The target is an integron gene cassette protein from Xanthomonadaceae.

Target sequence: MAMEKLSAYEQRAIEAIAASDPQRDVILAQLATGKCASRDYTGVGLYTNLAVDPSAALLDEARWKIEDMPKGHAEHPELPDGAGLILWVKDGYISCLESYTYEGSWPQDESLFRLAT

Starting minibinder sequence: MSESKKYLKKPGPTFKDFADYASILVMKTPDEDAEEVAEEILEDLKEYYEEKAKKAKSPEEAAEIEKEYEFNAKVLKKILGLTLKEKEKRQ

Structure prediction before any mutation:
């Protein structure tokens, strides 16, 4: 199966998460090779499973304490409390962008998300 | 159980911060323990609101605390349930 490109929203979300993370250069390098392996829309969230080039530099997961894990927040005019964003890492590679609403349904127009940096 | 409360001693300045932290904690927990940890987190939230309600200064304040708990518990259950389902898929 051919993998899809990441959406503009997914790209911006991971870039926003990376911007404040100490390992931002590694995250961005992996993201540059990233493709969407699958999307799971839950009604109140989106799980974007990622595949990145295995030759890319590895993230060091031991550098993150639980309170420092790569996460972010997005605003959307349809979401009163916005959305939470968490970047999953597995075996040193970004593996999933987790997005979920605090209230309301996952919006149809993802281009309206405003990502904080 | 008491170890789980150690991780949640500081509910944070906002519920969103707490919910995001809880999701990360469950994500990082070994798969065989993740459901139990999620349940402990929900119980910690309940206990937090029970203590807050005991300190209410009026029936109106107690009702507001109960509404806040119901909303936040629903949100937290949703988020943790999604995290648990995603961990299960990755097995």
């Amino acid at each position: 199966m051919a993998m899809e490109k990441l959406s503009a929203y997914e790209q911006r979300a991971i870039e926003a998460i990376a911007a404040s993370d100490p390992q931002r250069d590694v995250i961005l390098a992996q993201l540059a090779t990233g493709k969407c392996a699958s999307r799971d829309y839950t009604g109140v969230g989106l799980y974007t499973n990622l595949a990145v080039d295995p030759s890319a530099a590895l993230l060091d997961e031991a550098r993150w304490k639980i309170e420092d894990m790569p996460k972010g927040h997005a605003e959307h005019p349809e979401l009163p409390d916005g959305a939470g964003l968490i970047l999953w890492v597995k075996d040193g590679y970004i593996s999933c962008l987790e997005s979920y609403t605090y209230e309301g349904s996952w919006p149809q127009d993802e281009s309206l998300f405003r990502l904080a940096t | 159980m008491s170890e789980s409360k150690k991780y949640l001693k500081k509910p944070g300045p906002t519920f969103k911060d707490f919910a995001d932290y809880a999701s990360i904690l469950v994500m990082k927990t070994p798969d065989e323990d993740a459901e139990e940890v999620a349940e402990e987190i929900l119980e910690d939230l309940k206990e937090y609101y029970e203590e807050k309600a005991k300190k209410a200064k009026s029936p109106e304040e107690a009702a507001e605390i109960e509404k806040e708990y119901e909303f936040n518990a629903k949100v937290l259950k949703k988020i943790l349930g999604l995290t648990l389902k995603e961990k299960e898929k990755r097995q």

All structures and binding effects described here are computed predictions, with no input from laboratory measurements.

## Variant 1

The combination T83->M + E86->T + K87->W, in binder helix 4, is predicted to diminish binding sharply relative to the starting design, which remains the template. In that design, binder T83 grazes target Y47 and E98, binder E86 rests on target Y47 near the like-charged D40, and binder K87 has no stable partner. The variant cannot be placed reliably on the target, so its new contacts are unknown and no single mutation can be blamed.

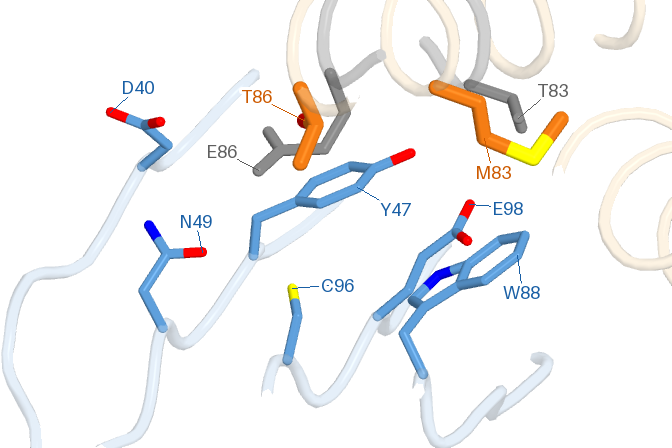
Binder E86->T and T83->M near target D40, Y47, W88 and E98, with old side chains in gray, new ones in orange and target residues in blue. These views use one predicted model apiece and draw its polar contacts as dashes; the text follows the consensus of the predictions, so the two can differ.

## Variant 2

K16->H, in binder helix 2, is predicted to diminish binding greatly. The original lysine hydrogen-bonds to the backbone of target D81 and lies against target loop residues D81 and Y102. With histidine, no dependable binding mode emerges. The shorter, mostly neutral side chain probably cannot replace lysine's long reach and charged hydrogen-bond donor.

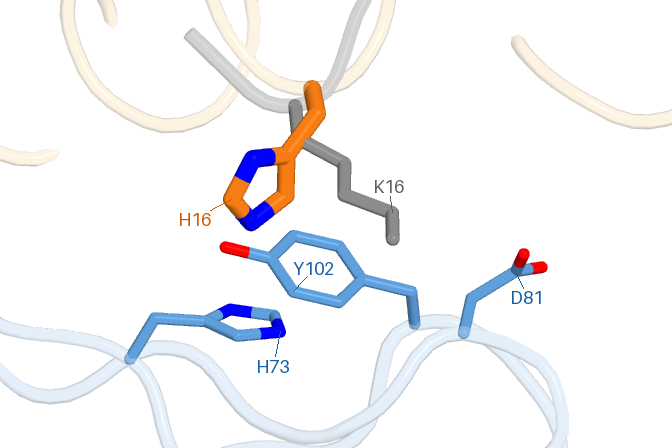
Binder K16->H, superimposed on the template's pose, with target H73, D81 and Y102.

## Variant 3

With Y21->D in helix 2, predicted binding is severely diminished. Binder Y21 leans on I66 and E67 in a target helix, whereas the aspartate variant has no well-defined position on the target. Aspartate plausibly removes nonpolar cover from target I66 while bringing a negative charge toward E67.

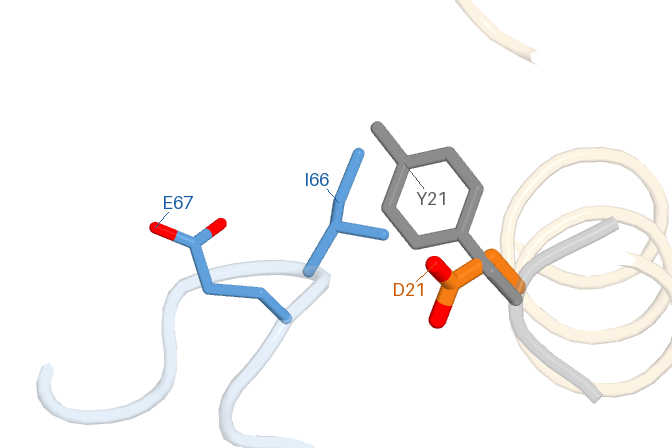
Binder Y21->D, overlaid on the template's pose, beside target I66 and E67.

## Variant 4

Together, D17->E + F71->N + I79->L are predicted to boost binding, and this variant becomes the template. Binder position 17, in helix 2, has no persistent target contact with either side chain. In helix 4, binder F71 touches target E103, a contact that asparagine gives up. Binder I79 meets target Y100 and Y102, while leucine keeps only Y100. These contacts do not explain the gain, and it cannot be assigned to any one mutation.

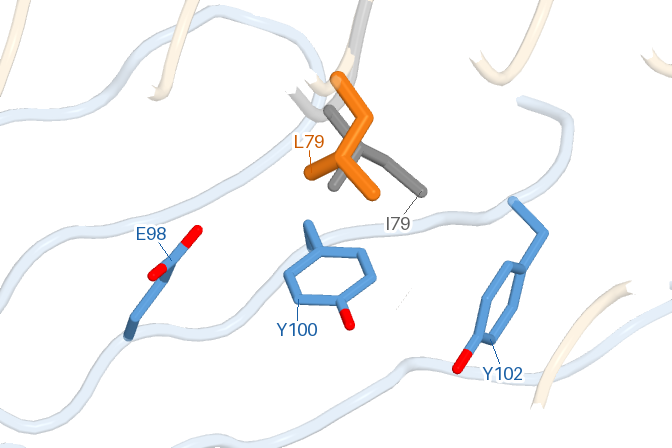
Binder I79->L with target E98, Y100 and Y102.

## Variant 5

D20->E + K28->D + L82->H is predicted to diminish binding strongly against the new template. Before mutation, binder D20 in helix 2 hydrogen-bonds to target Y100 and Y102, binder K28 in the same helix contacts target I66, and binder L82 in helix 4 contacts target T42. Afterward, the arrangement of the complex is uncertain. A longer acid at position 20 might misalign the hydrogen bonds, but the other mutations could equally be responsible.

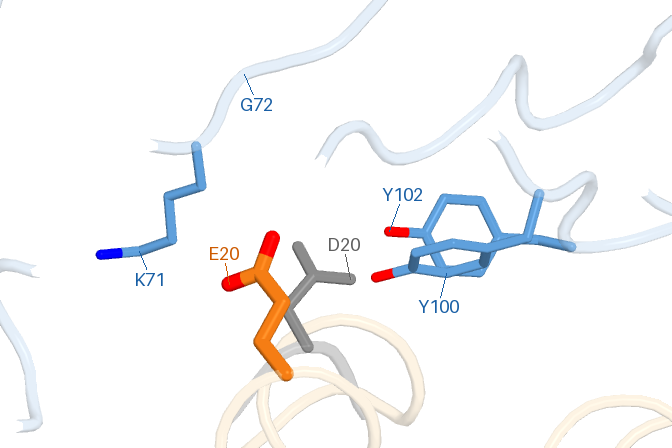
Binder D20->E among target K71, G72, Y100 and Y102.

## Variant 6

Combining K16->F + L82->A + K89->R diminishes predicted binding. Binder F16 still lies against target D81 and Y102, but its ring cannot donate the hydrogen bond to the D81 backbone. Binder A82 loses leucine's contact with target T42 and only brushes Y47. In helix 4, binder R89 preserves the salt bridge to target D40 and adds a hydrogen bond to target N49, while binder R90 loses its own bond to that residue. The losses apparently outweigh the gain, though the individual effects are not separated.

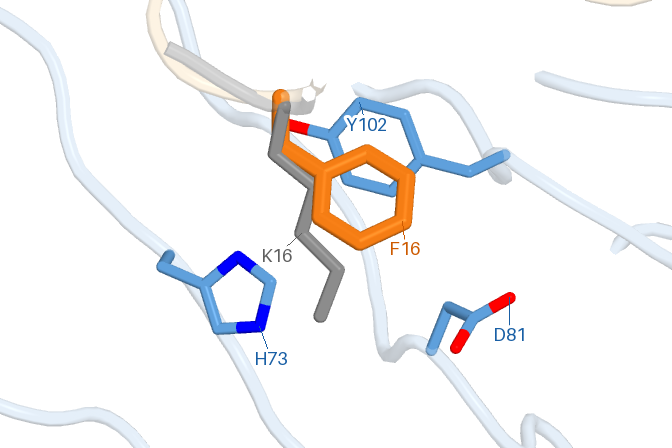
Binder K16->F next to target H73, D81 and Y102.

## Variant 7

I24->Y, in helix 2, is expected to diminish binding drastically. Binder I24 sits in a hydrophobic patch formed by target I66, M69, I86 and W88, where a helix, a loop and a strand come together. The tyrosine variant yields no trustworthy bound structure. Its large ring and polar hydroxyl probably fit poorly in a site suited to a compact aliphatic group.

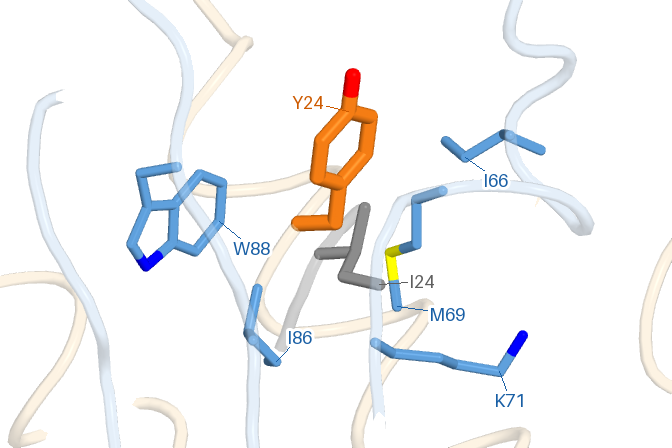
Binder I24->Y with target I66, M69, I86 and W88.

## Variant 8

For S23->I, in helix 2, the prediction is a large boost in binding, and the mutation joins the template. Binder S23 only skims target I86 and E98, whereas isoleucine settles against I86 and Y100 on the target's strands. The gain likely comes from burying more nonpolar surface where the small, polar serine leaves room. It occurs despite the loss of the hydrogen bond between binder R90 and target N49.

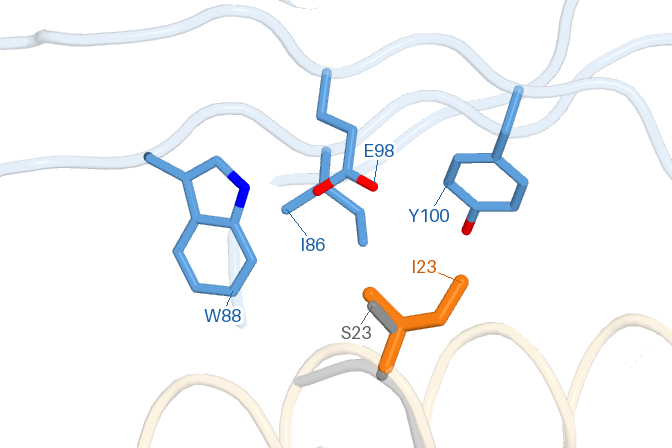
Binder S23->I facing target I86, W88, E98 and Y100.

## Variant 9

R90->V, near the end of helix 4, leaves predicted binding essentially unchanged and is not retained. In the current template, binder R90 makes only glancing contact with target Y47, W88 and C96, and valine makes no lasting contact. The arginine therefore seems to contribute little in this background.

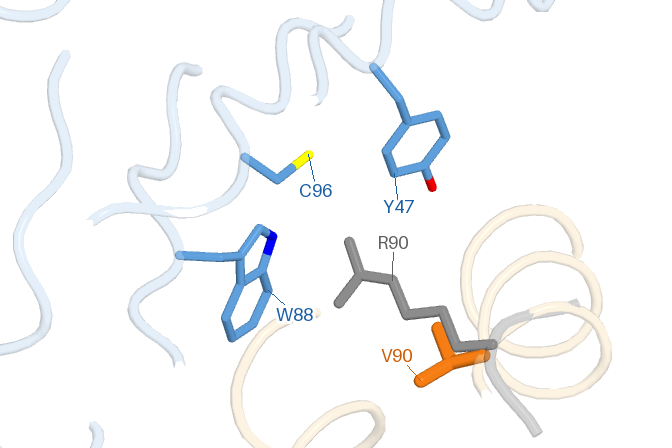
Binder R90->V near target Y47, W88 and C96.

## Variant 10

I24->K is predicted to diminish binding severely. The template's I24 nestles among target I66, M69, I86 and W88, but with lysine the binder finds no reliable placement. Burying a charged amine among these residues would carry a high cost in lost hydration. As with tyrosine, the result suggests that this site disfavors longer side chains with polar ends.

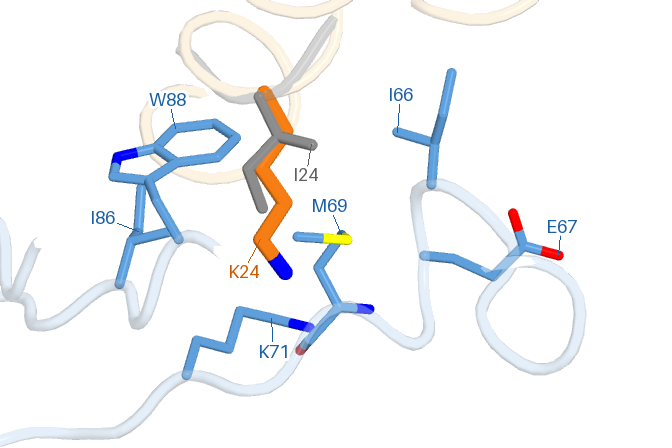
Binder I24->K, superimposed on the template's pose, among target I66, M69, I86 and W88.

## Variant 11

With I24->V, predicted binding stays about the same, and the template keeps isoleucine. Valine reaches the same target residues, I66, M69, I86 and W88. Nearby, binder D20 gains contact with target K71, binder Y21 with target E67, and binder L25 with target I66, perhaps offsetting the smaller side chain. Taken with the tyrosine and lysine variants, this points to a preference for compact, branched hydrophobic residues at position 24.

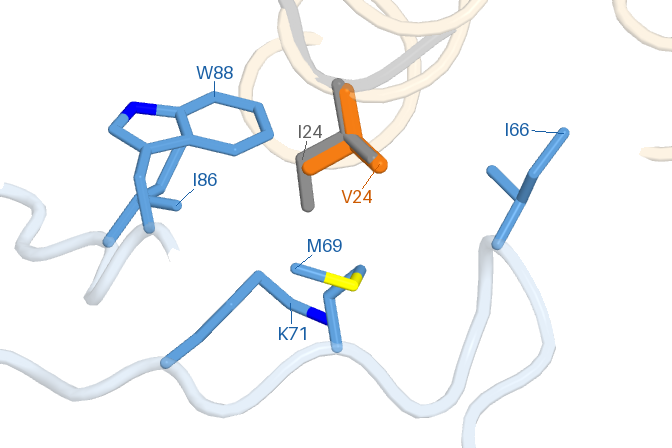
Binder I24->V surrounded by target I66, M69, K71, I86 and W88.

## Variant 12

P13->V, in the binder loop preceding helix 2, is predicted to boost binding and is carried into the template. Neither proline nor valine contacts the target consistently, but binder A19 now rests against target Y102. Releasing proline's backbone constraint may let helix 2 seat differently, although the contacts do not establish this indirect mechanism.

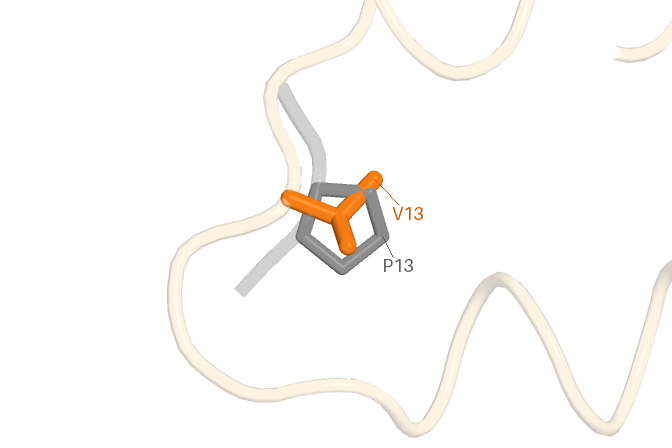
Binder P13->V, with no target residue close enough to be drawn.

## Variant 13

The helix 4 set L79->Y + E86->H + K89->Y greatly diminishes predicted binding. Binder L79 touches only target Y100, whereas tyrosine also reaches V44 and T101 and hydrogen-bonds to the backbone and side chain of T101. Binder H86 stays on target Y47 and removes the like-charge pairing with target D40. However, binder Y89 forfeits the salt bridge to D40, and binder A19 separates from target Y102. Either the lost salt bridge or a shift caused by the bulkier residue 79 could contribute, so added hydrogen bonds alone are a poor guide to the outcome.

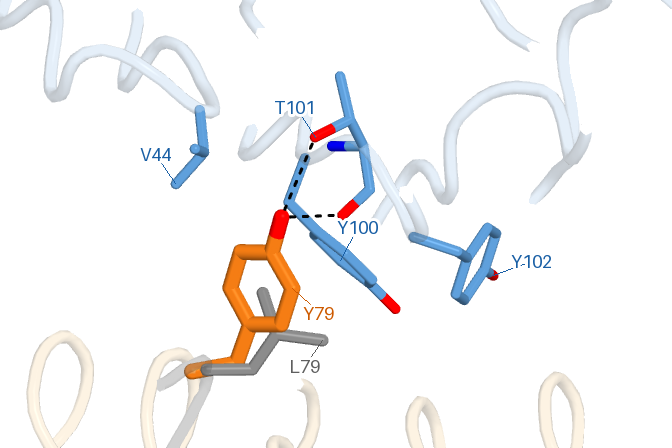
Binder L79->Y with target V44, Y100, T101 and Y102.

## Variant 14

I23->E is predicted to diminish binding steeply. Binder I23 lies against target I86 and Y100. Glutamate keeps the Y100 contact but loses I86 and places its carboxylate near target E98. Charge repulsion and reduced hydrophobic burial are the likely causes, consistent with isoleucine also outperforming serine here.

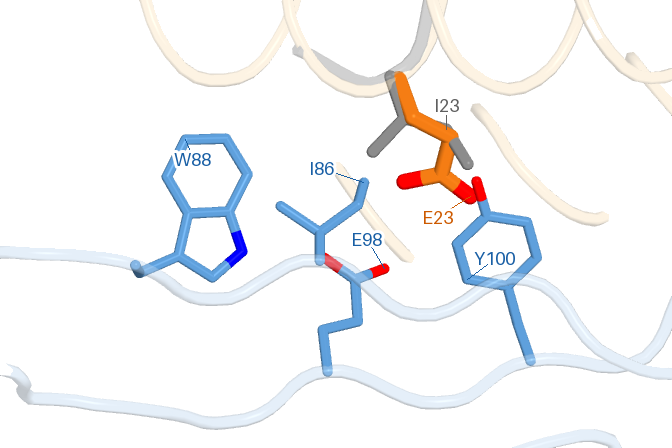
Binder I23->E beside target I86, W88, E98 and Y100.

## Variant 15

With Y7->N + K16->I + L79->Y, binding is expected to diminish greatly. In helix 1, binder N7 loses tyrosine's marginal contact with target E67. Binder I16 keeps target Y102 but gives up both the H73 contact and the hydrogen bond to the D81 backbone. Binder Y79 extends beyond target Y100 to V44 and T101, hydrogen-bonding to both backbones and to the T101 side chain. Meanwhile, target Y102 gains contact with binder D20 and loses it with binder A19 and V75.

Losing lysine 16 is a plausible cause, given variant 2. Both variants containing Y79 also fare much worse, but neither isolates that mutation.

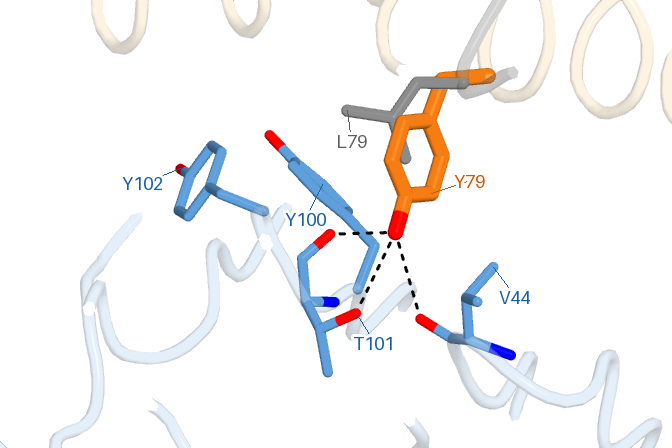
Binder L79->Y in this variant, alongside target V44, Y100, T101 and Y102.

## Variant 16

L82->I has no appreciable effect on predicted binding, so the template retains leucine. Isoleucine preserves the contact with target T42 and adds Y47. Elsewhere, binder R90 regains its hydrogen bond to target N49, while binder K28 loses contact with target M69. The site appears to accept either of these similarly sized aliphatic side chains.

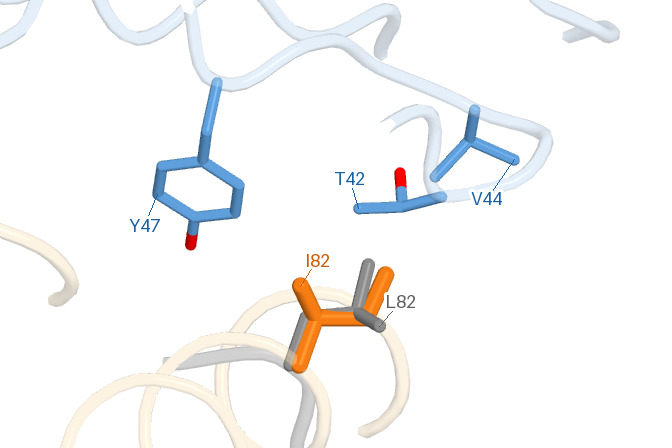
Binder L82->I near target T42, V44 and Y47.

## Final design and target preferences

The best design is variant 12, which carries P13->V + D17->E + S23->I + F71->N + I79->L. Together, these mutations are predicted to boost binding greatly over the starting design, and the interface is modelled with confidence.

Final sequence: MSESKKYLKKPGVTFKEFADYAIILVMKTPDEDAEEVAEEILEDLKEYYEEKAKKAKSPEEAAEIEKEYENNAKVLKKLLGLTLKEKEKRQ

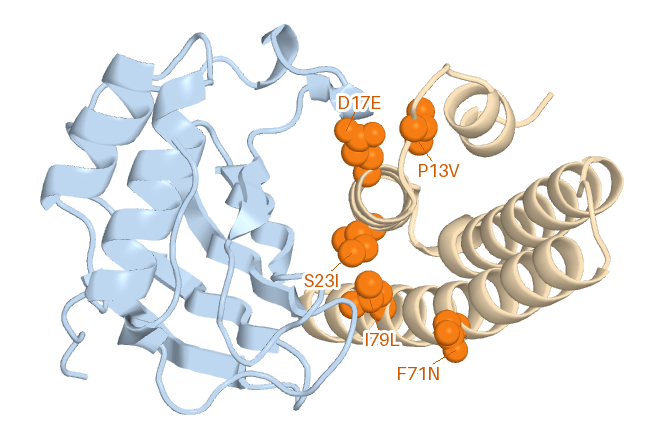
The final complex, with the target in pale blue, the binder in pale orange and side chains that differ from the start as orange spheres.

The predictions favor a binder whose helix 2 presents a closely fitting hydrophobic face. Isoleucine at binder position 23 covers target I86 and Y100, and isoleucine or valine at 24 fits among target I66, M69, I86 and W88. Binder Y21, M27 and K28 border this patch, touching target I66, W88 and M69, respectively. The favored polar residues are binder K16, which reaches the backbone of target D81, and binder D20, which hydrogen-bonds to target Y100 and Y102. Valine is preferred over proline at binder position 13, possibly because it helps binder A19 meet target Y102.

On helix 4, the favored design sets aliphatic V75, L79 and L82 against target Y102, Y100 and T42, respectively, with isoleucine an equivalent choice at 82. Binder K78 lies on target V44, binder E86 lies on target Y47, and binder K89 pairs with target D40. Evidence for binder positions 20, 28, 79, 86 and 89 comes only from combined mutations, and positions 19, 27, 75 and 78 are not varied.

The predictions argue against an acidic residue at binder position 21 or 23, near target E67 and E98, against tyrosine or lysine at 24, and against replacing lysine 16. More tentatively, they disfavor tyrosine at 79 and loss of the positive charge at 89.